Student: The target is the SprT-like domain-containing protein from Hoylesella nanceiensis, or possibly one domain of it: MTVNIEWIAQQFELFNALYFDKVLPTPLFLVSKTKTKLGWFVHKKRFTFRGFRSYDYKIGMSTHYQFTERQAKNILLHEMIHFYIAFKNIKDKSAHGPVFKRLMNQFNNEFGWELTVSVNTKDYKTNETASSAKAKKIKERLILAIE

The starting nanobody is: QVQLVESGGGLVQAGDSLRLSCAASGRTIGILAMAWFRQAPGKEREFVAAIKSILRSTYYADSVRGRFTISKDNAKNTVNLRMNSLKSEDTAIYYCAAMLPSSDVSLDLPENYDYWGQGTQVTVSS

This is the structural model for those sequences.
């Protein structure tokens, strides 16, 4: 499947209700035809002239790849763990530190998800044309990861 | 496919503490939440406490909040209910229950739970 905003939003709301007690606010959902990221989570503190503070939260997924539904769900759930850690102001040593890994292991052990820190995309189907993909592979070796 | 076995019930005096345990066996992967319900003679089964498998979020009926604590021991695959400051109105059969994911995940509704134990009697004398 190629992900779209409607699917990501529906799946986010389901996972938020099932796993995160509905505590996560709805982020801005993005799609991008990027080769270098499968999914990403961004959070930024915002100030106004009135001193009001808010957070901008974004979750994005790549449309460059044709995911299985399970692959797409694992990618989204990975980004939702980042979102939860950020939203709750939980300290971690790094983006994929002990707190992230503990939550990741809970999802894998309790529900049989296949969350990982990184993914090898070598066998993933893409939405590029065959001629375009071959030309790029001749000139470059690509190593992709998720964030 | 999941079997639930309660233990730890008994006769105690008002103000005492008890600890109930629920051991889960069989195919326990995919359980969303585990809960305790209770049923007093002549009354309907009522929600006591629940714990979710992810984040281990806990939920309590108002009548037990602050007195009862639900927890999960991952190593033993058990859910415990620590009951402090017991009152005569806590006298009931206590049931362990397990919920699978569904479209309705309200934790306080007995009909949302897919597996049930046989129950353990708690009697609190005044």
């Amino acid at each position: 499947m190629t992900v779209n905003i409607e699917w990501i939003a529906q799946q986010f709301e389901l996972f938020n209700a099932l796993y995160f007690d509905k505590v996560l606010p709805t982020p801005l959902f993005l799609v991008s035809k990027t080769k270098t990221k499968l999914g990403w989570f961004v959070h930024k503190k915002r100030f106004t002239f009135r001193g009001f503070r808010s957070y901008d939260y974004k979750i994005g997924m790549s449309t460059h790849y044709q995911f299985t539904e399970r692959q797409a769900k694992n990618i989204l759930l990975h980004e939702m763990i980042h979102f939860y850690i950020a939203f709750k102001n939980i300290k971690d040593k790094s983006a994929h530190g002990p707190v992230f890994k503990r939550l990741m292991n809970q999802f894998n052990n309790e529900f049989g998800w296949e969350l990982t820190v990184s993914v090898n995309t070598k066998d993933y189907k893409t939405n590029e044309t065959a001629s375009s993909a071959k030309a790029k592979k001749i000139k470059e070796r690509l190593i992709l990861a998720i964030e | 496919q999941v079997q639930l076995v309660e233990s730890g019930g008994g006769l105690v005096q008002a103000g005492d503490s008890l600890r109930l345990s629920c051991a889960a066996s069989g195919r326990t992967i995919g359980i969303l939440a585990m809960a305790w319900f209770r049923q007093a003679p002549g009354k309907e089964r009522e929600f006591v406490a629940a714990i979710k498998s992810i984040l281990r979020s806990t939920y309590y009926a108002d009548s037990v909040r602050g007195r009862f604590t639900i927890s999960k021991d991952n190593a033993k695959n058990t859910v415990n209910l620590r009951m402090n400051s017991l009152k005569s109105e806590d006298t009931a059969i206590y049931y362990c229950a397990a919920m699978l994911p569904s479209s309705d995940v309200s934790l306080d509704l007995p009909e949302n739970y897919d597996y049930w134990g046989q129950g353990t009697q708690v009697t609190v004398s005044s």

Tutor: All the structures and binding effects here are predictions from modelled interfaces, not measurements.

Student: Numbering each chain sequentially, what about the binder mutations G30->L, L55->S and V105->L? G30 in CDR1 forms a backbone hydrogen bond with target E110, L55 in CDR2 rests against target F20 and Y84, and V105 in CDR3 grazes target A17 and L18.

Tutor: The variant is predicted to be very damaging, so the starting design remains the parent. No reliable binding position emerges. Serine may be too small and polar for that aromatic pair, though any of the mutations could contribute.

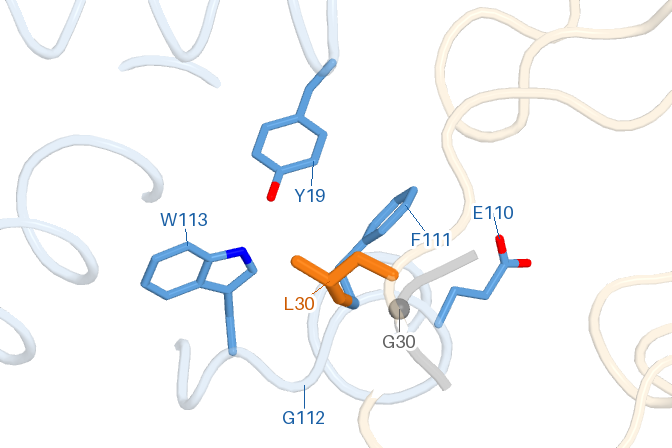
G30->L near target E110 and F111, with the old side chain gray, the new one orange and target residues blue. Dashes in these pictures mark polar contacts in a single prediction; the text counts only contacts that most of the models share.

Student: What about G30->Y, L32->I, L55->I and R56->W? L32 lies against target L18 and F111, while R56 only brushes target Q106.

Tutor: They are expected to hurt badly, and the pose becomes uncertain. Two bulky rings and two reshaped leucines arrive together, so the cause is unclear.

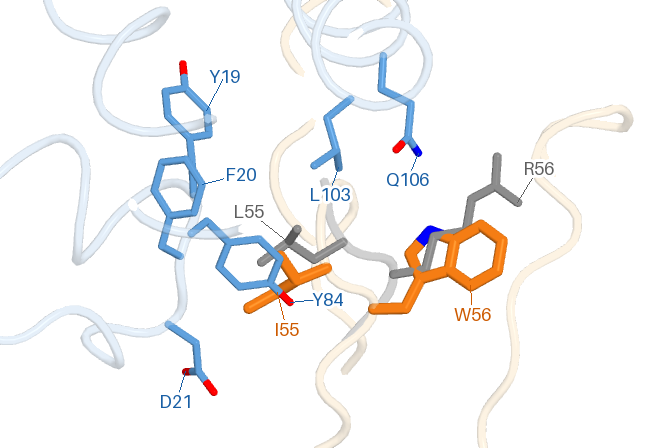
L55->I and R56->W near target F20, Y84 and Q106.

Student: Suppose we combine I29->H, G30->S, R56->Q and V105->I. I29 sits against target F111.

Tutor: That is predicted to be severely damaging, with no dependable docking. Histidine may suit the phenylalanine less well than isoleucine, or the loop may need glycine's backbone freedom at 30.

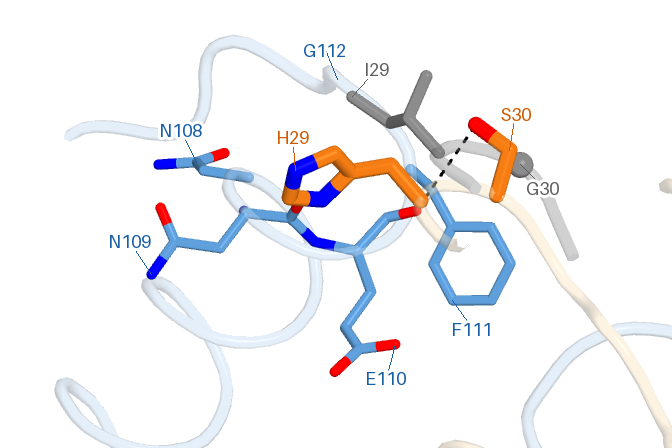
I29->H and G30->S near target E110 and F111.

Student: And I31->F alone? This CDR1 residue has only slight contact with target E110 and F111.

Tutor: It is expected to hurt a great deal, and the complex is no longer well defined. So little contact doesn't explain the loss, but a ring might disturb the loop's shape.

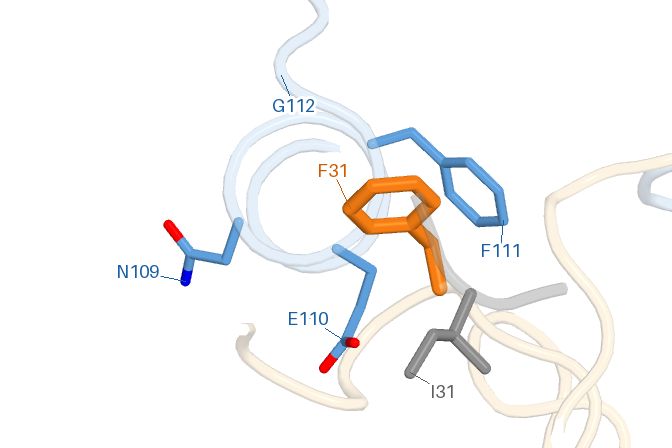
I31->F, overlaid on the parent's pose, near target E110 and F111.

Student: How does I31->Y fare at the same spot?

Tutor: It too is predicted to be highly damaging, without a trustworthy pose. The added hydroxyl offers no rescue, which suggests that aromatic bulk fits poorly here.

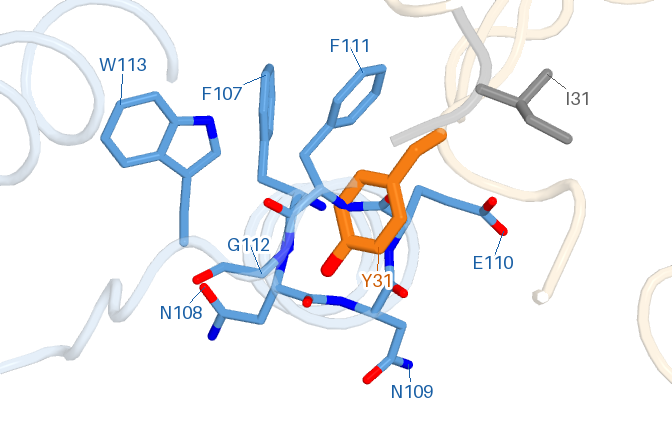
I31->Y, overlaid on the parent's pose, near target E110, F111 and W113.

Student: What of I29->F, L55->Y, Y59->D and S102->L? Y59 hydrogen-bonds to target D21, and S102 skims target L18.

Tutor: Expect these to hurt greatly. The nanobody's placement is unresolved. Aspartate at 59 could repel target D21, and the new rings might crowd their neighbours.

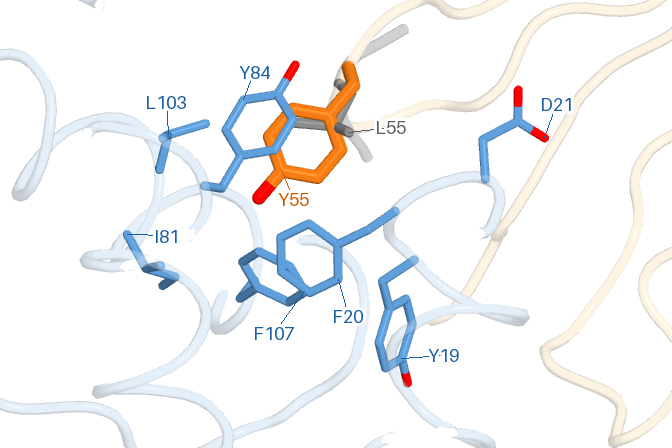
L55->Y near target Y19, F20 and Y84.

Student: S57 in CDR2 also hydrogen-bonds to target D21. What does S57->P do?

Tutor: This single mutation is predicted to be very damaging and leaves no credible pose. Proline has neither a hydroxyl nor a backbone NH to donate a hydrogen bond, and its rigidity may also distort the loop.

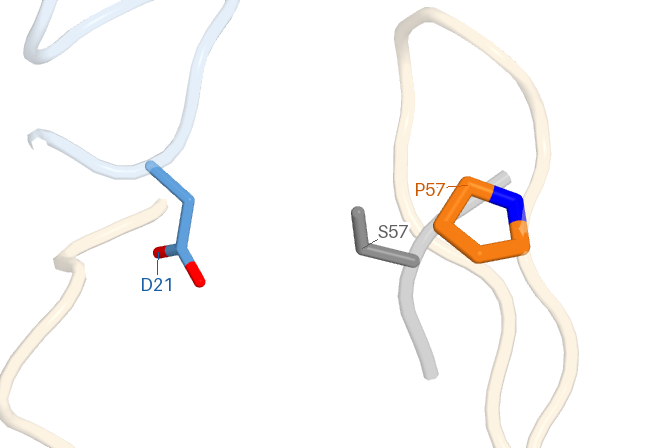
S57->P beside target D21.

Student: And I54->T? I54 nestles among target Y19, Q106, F107, E110 and F111.

Tutor: It is expected to hurt severely, with the binding position left in doubt. Threonine keeps the branched shape but is smaller and more polar, so this aromatic cluster probably needs isoleucine's hydrophobic bulk.

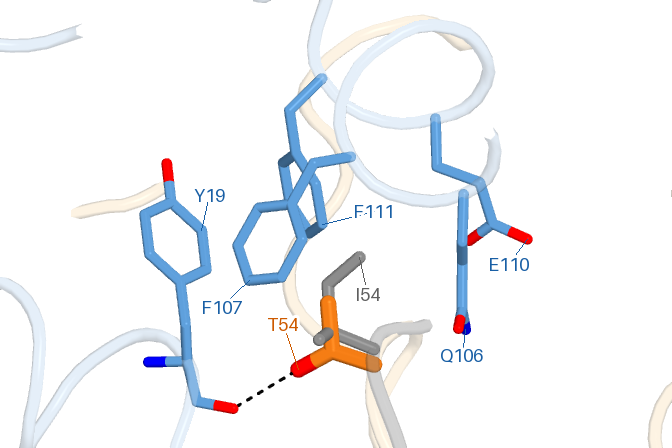
I54->T among target Y19, F107 and F111.

Student: What if I54->T comes with I29->S, I31->Y and K52->N? K52 forms a salt bridge with target D21 and hydrogen-bonds to the backbone of target A17.

Tutor: The combination is predicted to be heavily damaging and cannot be placed reliably. Asparagine gives up the positive charge, but I54->T and I31->Y each do great harm alone, so we learn little about position 52.

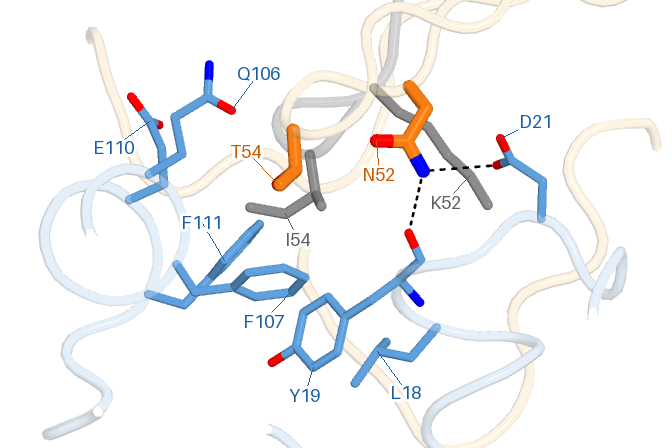
I54->T and K52->N near target Y19, D21 and F111.

Student: How about I29->L, G30->D and L55->D, at positions facing target F111, E110 and the F20 and Y84 pair, respectively?

Tutor: They are expected to hurt a lot, and no convincing complex results. The acids are plausible culprits, since one would sit near a glutamate and the other against aromatic rings.

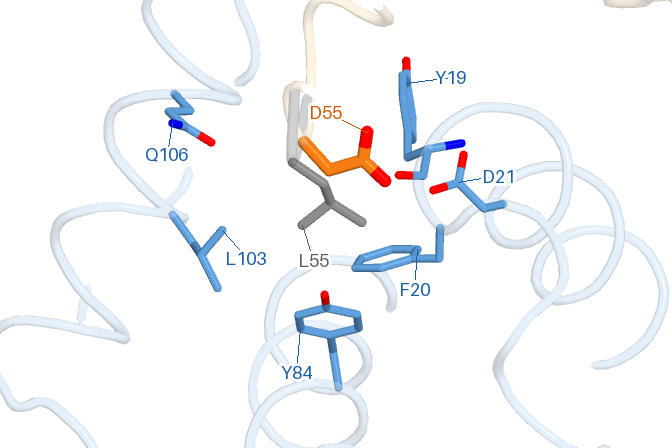
L55->D, overlaid on the parent's pose, near target F20, D21 and Y84.

Student: Consider K52->R with D104->W and S106->G. K52 pairs with target D21, while the two CDR3 residues make no lasting target contact.

Tutor: The variant is predicted to be strongly damaging, so the parent is unchanged. Yet R52 keeps the salt bridge, lies against target D21 and hydrogen-bonds to the backbones of target A17 and L18. Binder W104 and G106 still make no stable contact. These contacts don't explain the loss, which might stem from an altered CDR3 shape.

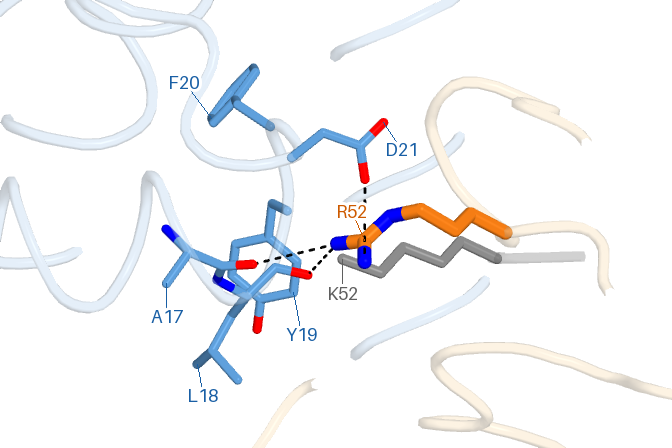
K52->R near target A17, L18 and D21.

Student: What about S53->D, S57->Y, Y59->E and S102->G? S53 sits against target E110 and F111, and S57 and Y59 both bond to target D21.

Tutor: This set is expected to hurt substantially, leaving the pose ambiguous. Acids at 53 and 59 would face target E110 and D21, so charge repulsion is a reasonable guess.

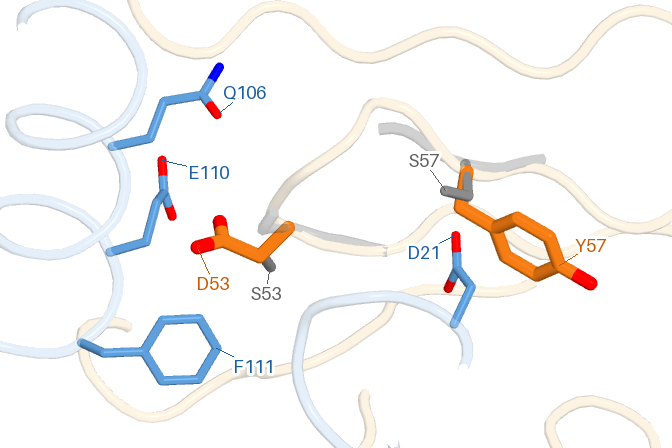
S53->D and S57->Y, overlaid on the parent's pose, near target D21, E110 and F111.

Student: And S53->A alone, in that spot beside target E110 and F111?

Tutor: It is predicted to be advantageous and becomes the parent. A53 rests against target E110, though the F111 contact drops away. No added contact explains the gain, but shedding a hydroxyl with no good partner may make the residue easier to bury.

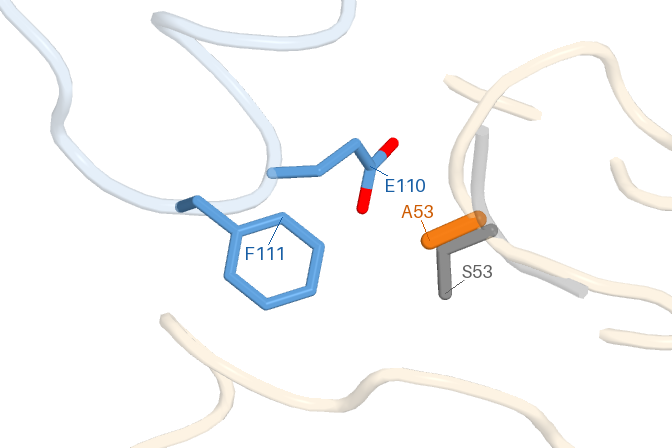
S53->A beside target E110 and F111.

Student: On that parent, what do I29->L, S102->T, V105->L and S106->I do? I29 now lies against target E110 and F111, S102 and V105 just graze target L18, and S106 has no regular partner.

Tutor: They are expected to help, and all four carry forward. L29 keeps its contacts and adds target G112, while L105 settles against target A17 and L18. Binder T102 and I106 make no consistent contact. The leucines' better reach probably matters, although neither is tested alone.

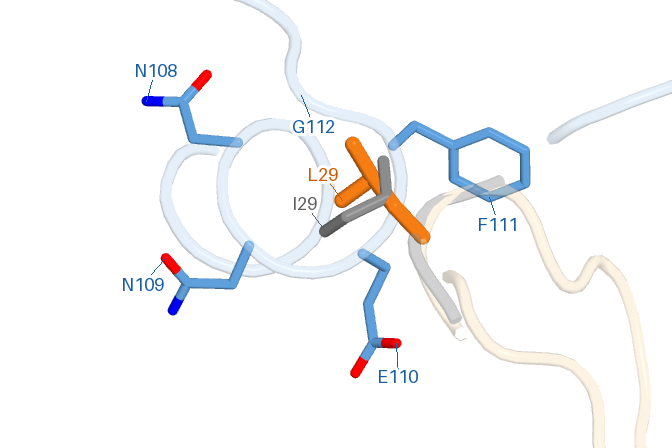
I29->L near target E110, F111 and G112.

Student: What about I31->N, S57->G, P101->Y and L105->M? P101 and L105 both rest on target L18, I31 brushes target E110 and F111, and S57 bonds to target D21.

Tutor: The result is predicted to be very damaging, with no well-supported pose, so the parent stays. Glycine removes the serine hydroxyl, and tyrosine may crowd target L18, but the effects can't be separated.

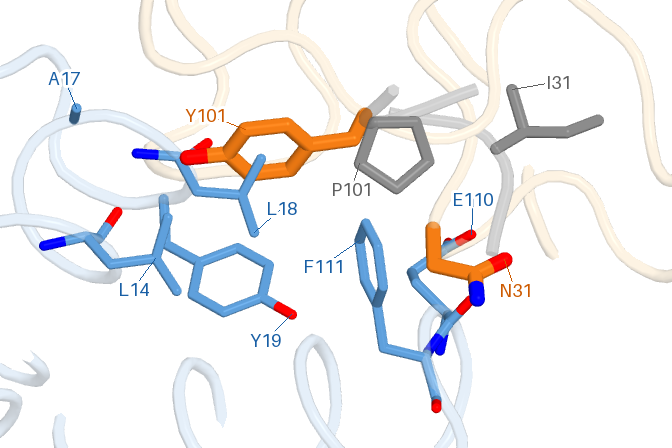
P101->Y and I31->N, overlaid on the parent's pose, near target L18, E110 and F111.

Student: And L29->Y, G30->L and Y59->L? L29 covers target E110 through G112, G30 bonds to target E110's backbone, and Y59 bonds to target D21.

Tutor: These are expected to hurt badly, and the docking is again uncertain. Extra bulk at 29 and 30 could keep the two backbones apart, and leucine at 59 has no hydroxyl to offer.

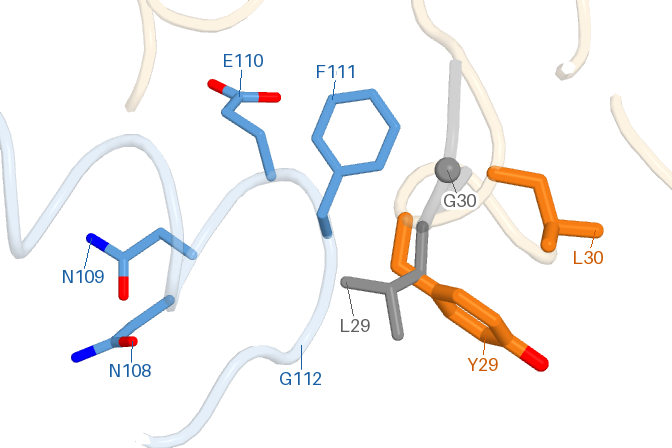
L29->Y and G30->L, overlaid on the parent's pose, near target E110, F111 and G112.

Student: How do L32->S, A53->R, I54->Y and L55->W fare? L32 contacts target L18 and F111, A53 meets target E110, and I54 sits in the aromatic cluster. L55 touches target F20 and Y84, with a backbone hydrogen bond to target Q106.

Tutor: Together they are predicted to be severely damaging, and no clear binding mode remains. Three larger neighbours may overfill the CDR2 site, while serine removes hydrophobic surface from CDR1.

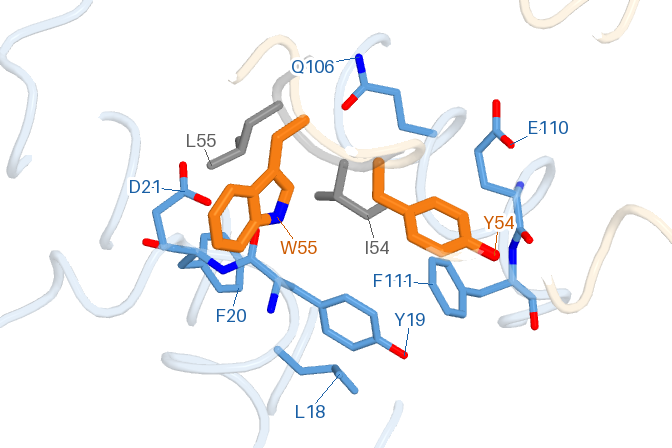
L55->W and I54->Y, overlaid on the parent's pose, near target Y19, F20 and F111.

Student: What about K52->R with P101->A and D114->N? K52 has its salt bridge to target D21, P101 leans on target L18, and D114 in CDR3 has no persistent contact.

Tutor: This variant is expected to help and becomes the parent. R52 keeps the salt bridge, lies along target D21 and hydrogen-bonds to the backbones of target A17 and L18. Binder A101 and N114 have no lasting contacts. Elsewhere, A53 shifts from target E110 to F111, and I54 gains backbone hydrogen bonds to target Q106 and E110. L55 loses its bond to target Q106, and Y59 its bond to target D21.

Arginine's multiple hydrogen-bond donors may contribute. However, it makes the same contacts in the damaging variant with D104->W and S106->G, so it can't take the credit alone.

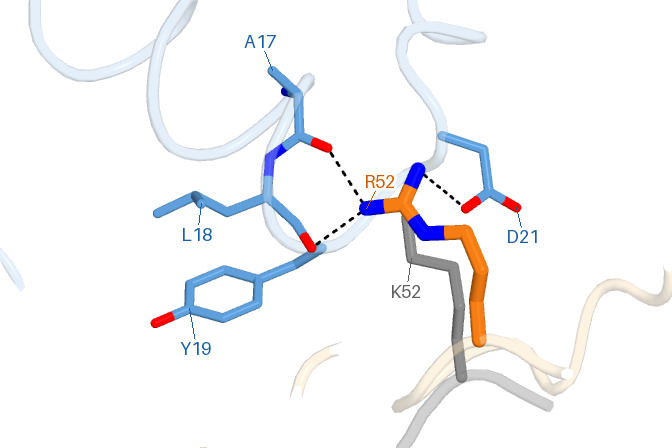
K52->R near target A17, L18, Y19 and D21.

Student: Which design is best overall?

Tutor: That last variant, which has a confidently modelled interface and is predicted to be far better than the start. It carries I29->L, K52->R, S53->A, P101->A, S102->T, V105->L, S106->I and D114->N: QVQLVESGGGLVQAGDSLRLSCAASGRTLGILAMAWFRQAPGKEREFVAAIRAILRSTYYADSVRGRFTISKDNAKNTVNLRMNSLKSEDTAIYYCAAMLATSDLILDLPENYNYWGQGTQVTVSS

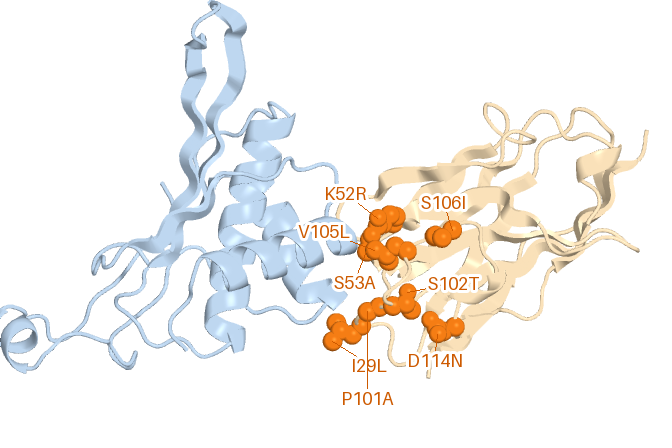
The whole final complex, with the target pale blue, the binder pale orange and side chains that differ from the start as orange spheres.

Student: So what does this target want from a binder?

Tutor: The predictions favor medium-sized aliphatic side chains on its largely aromatic surface. Binder I54 sits among target Y19, F107 and F111, with L55 against target F20 and Y84 and a small alanine at 53. Binder leucines at 29, 32 and 105 cover target F111, L18 and A17.

Around these, the predictions favor hydrogen-bond donors and positive charge. Binder R52 and S57 engage target D21, while R56 forms a salt bridge with target E110 and G30 bonds to that residue's backbone.

The clearest things to avoid, each predicted to be very damaging alone, are threonine at binder position 54, proline at 57, and phenylalanine or tyrosine at 31. Replacing G30 or L55, or putting acids near target D21 and E110, also looks unfavorable, though that evidence comes only from combined mutations.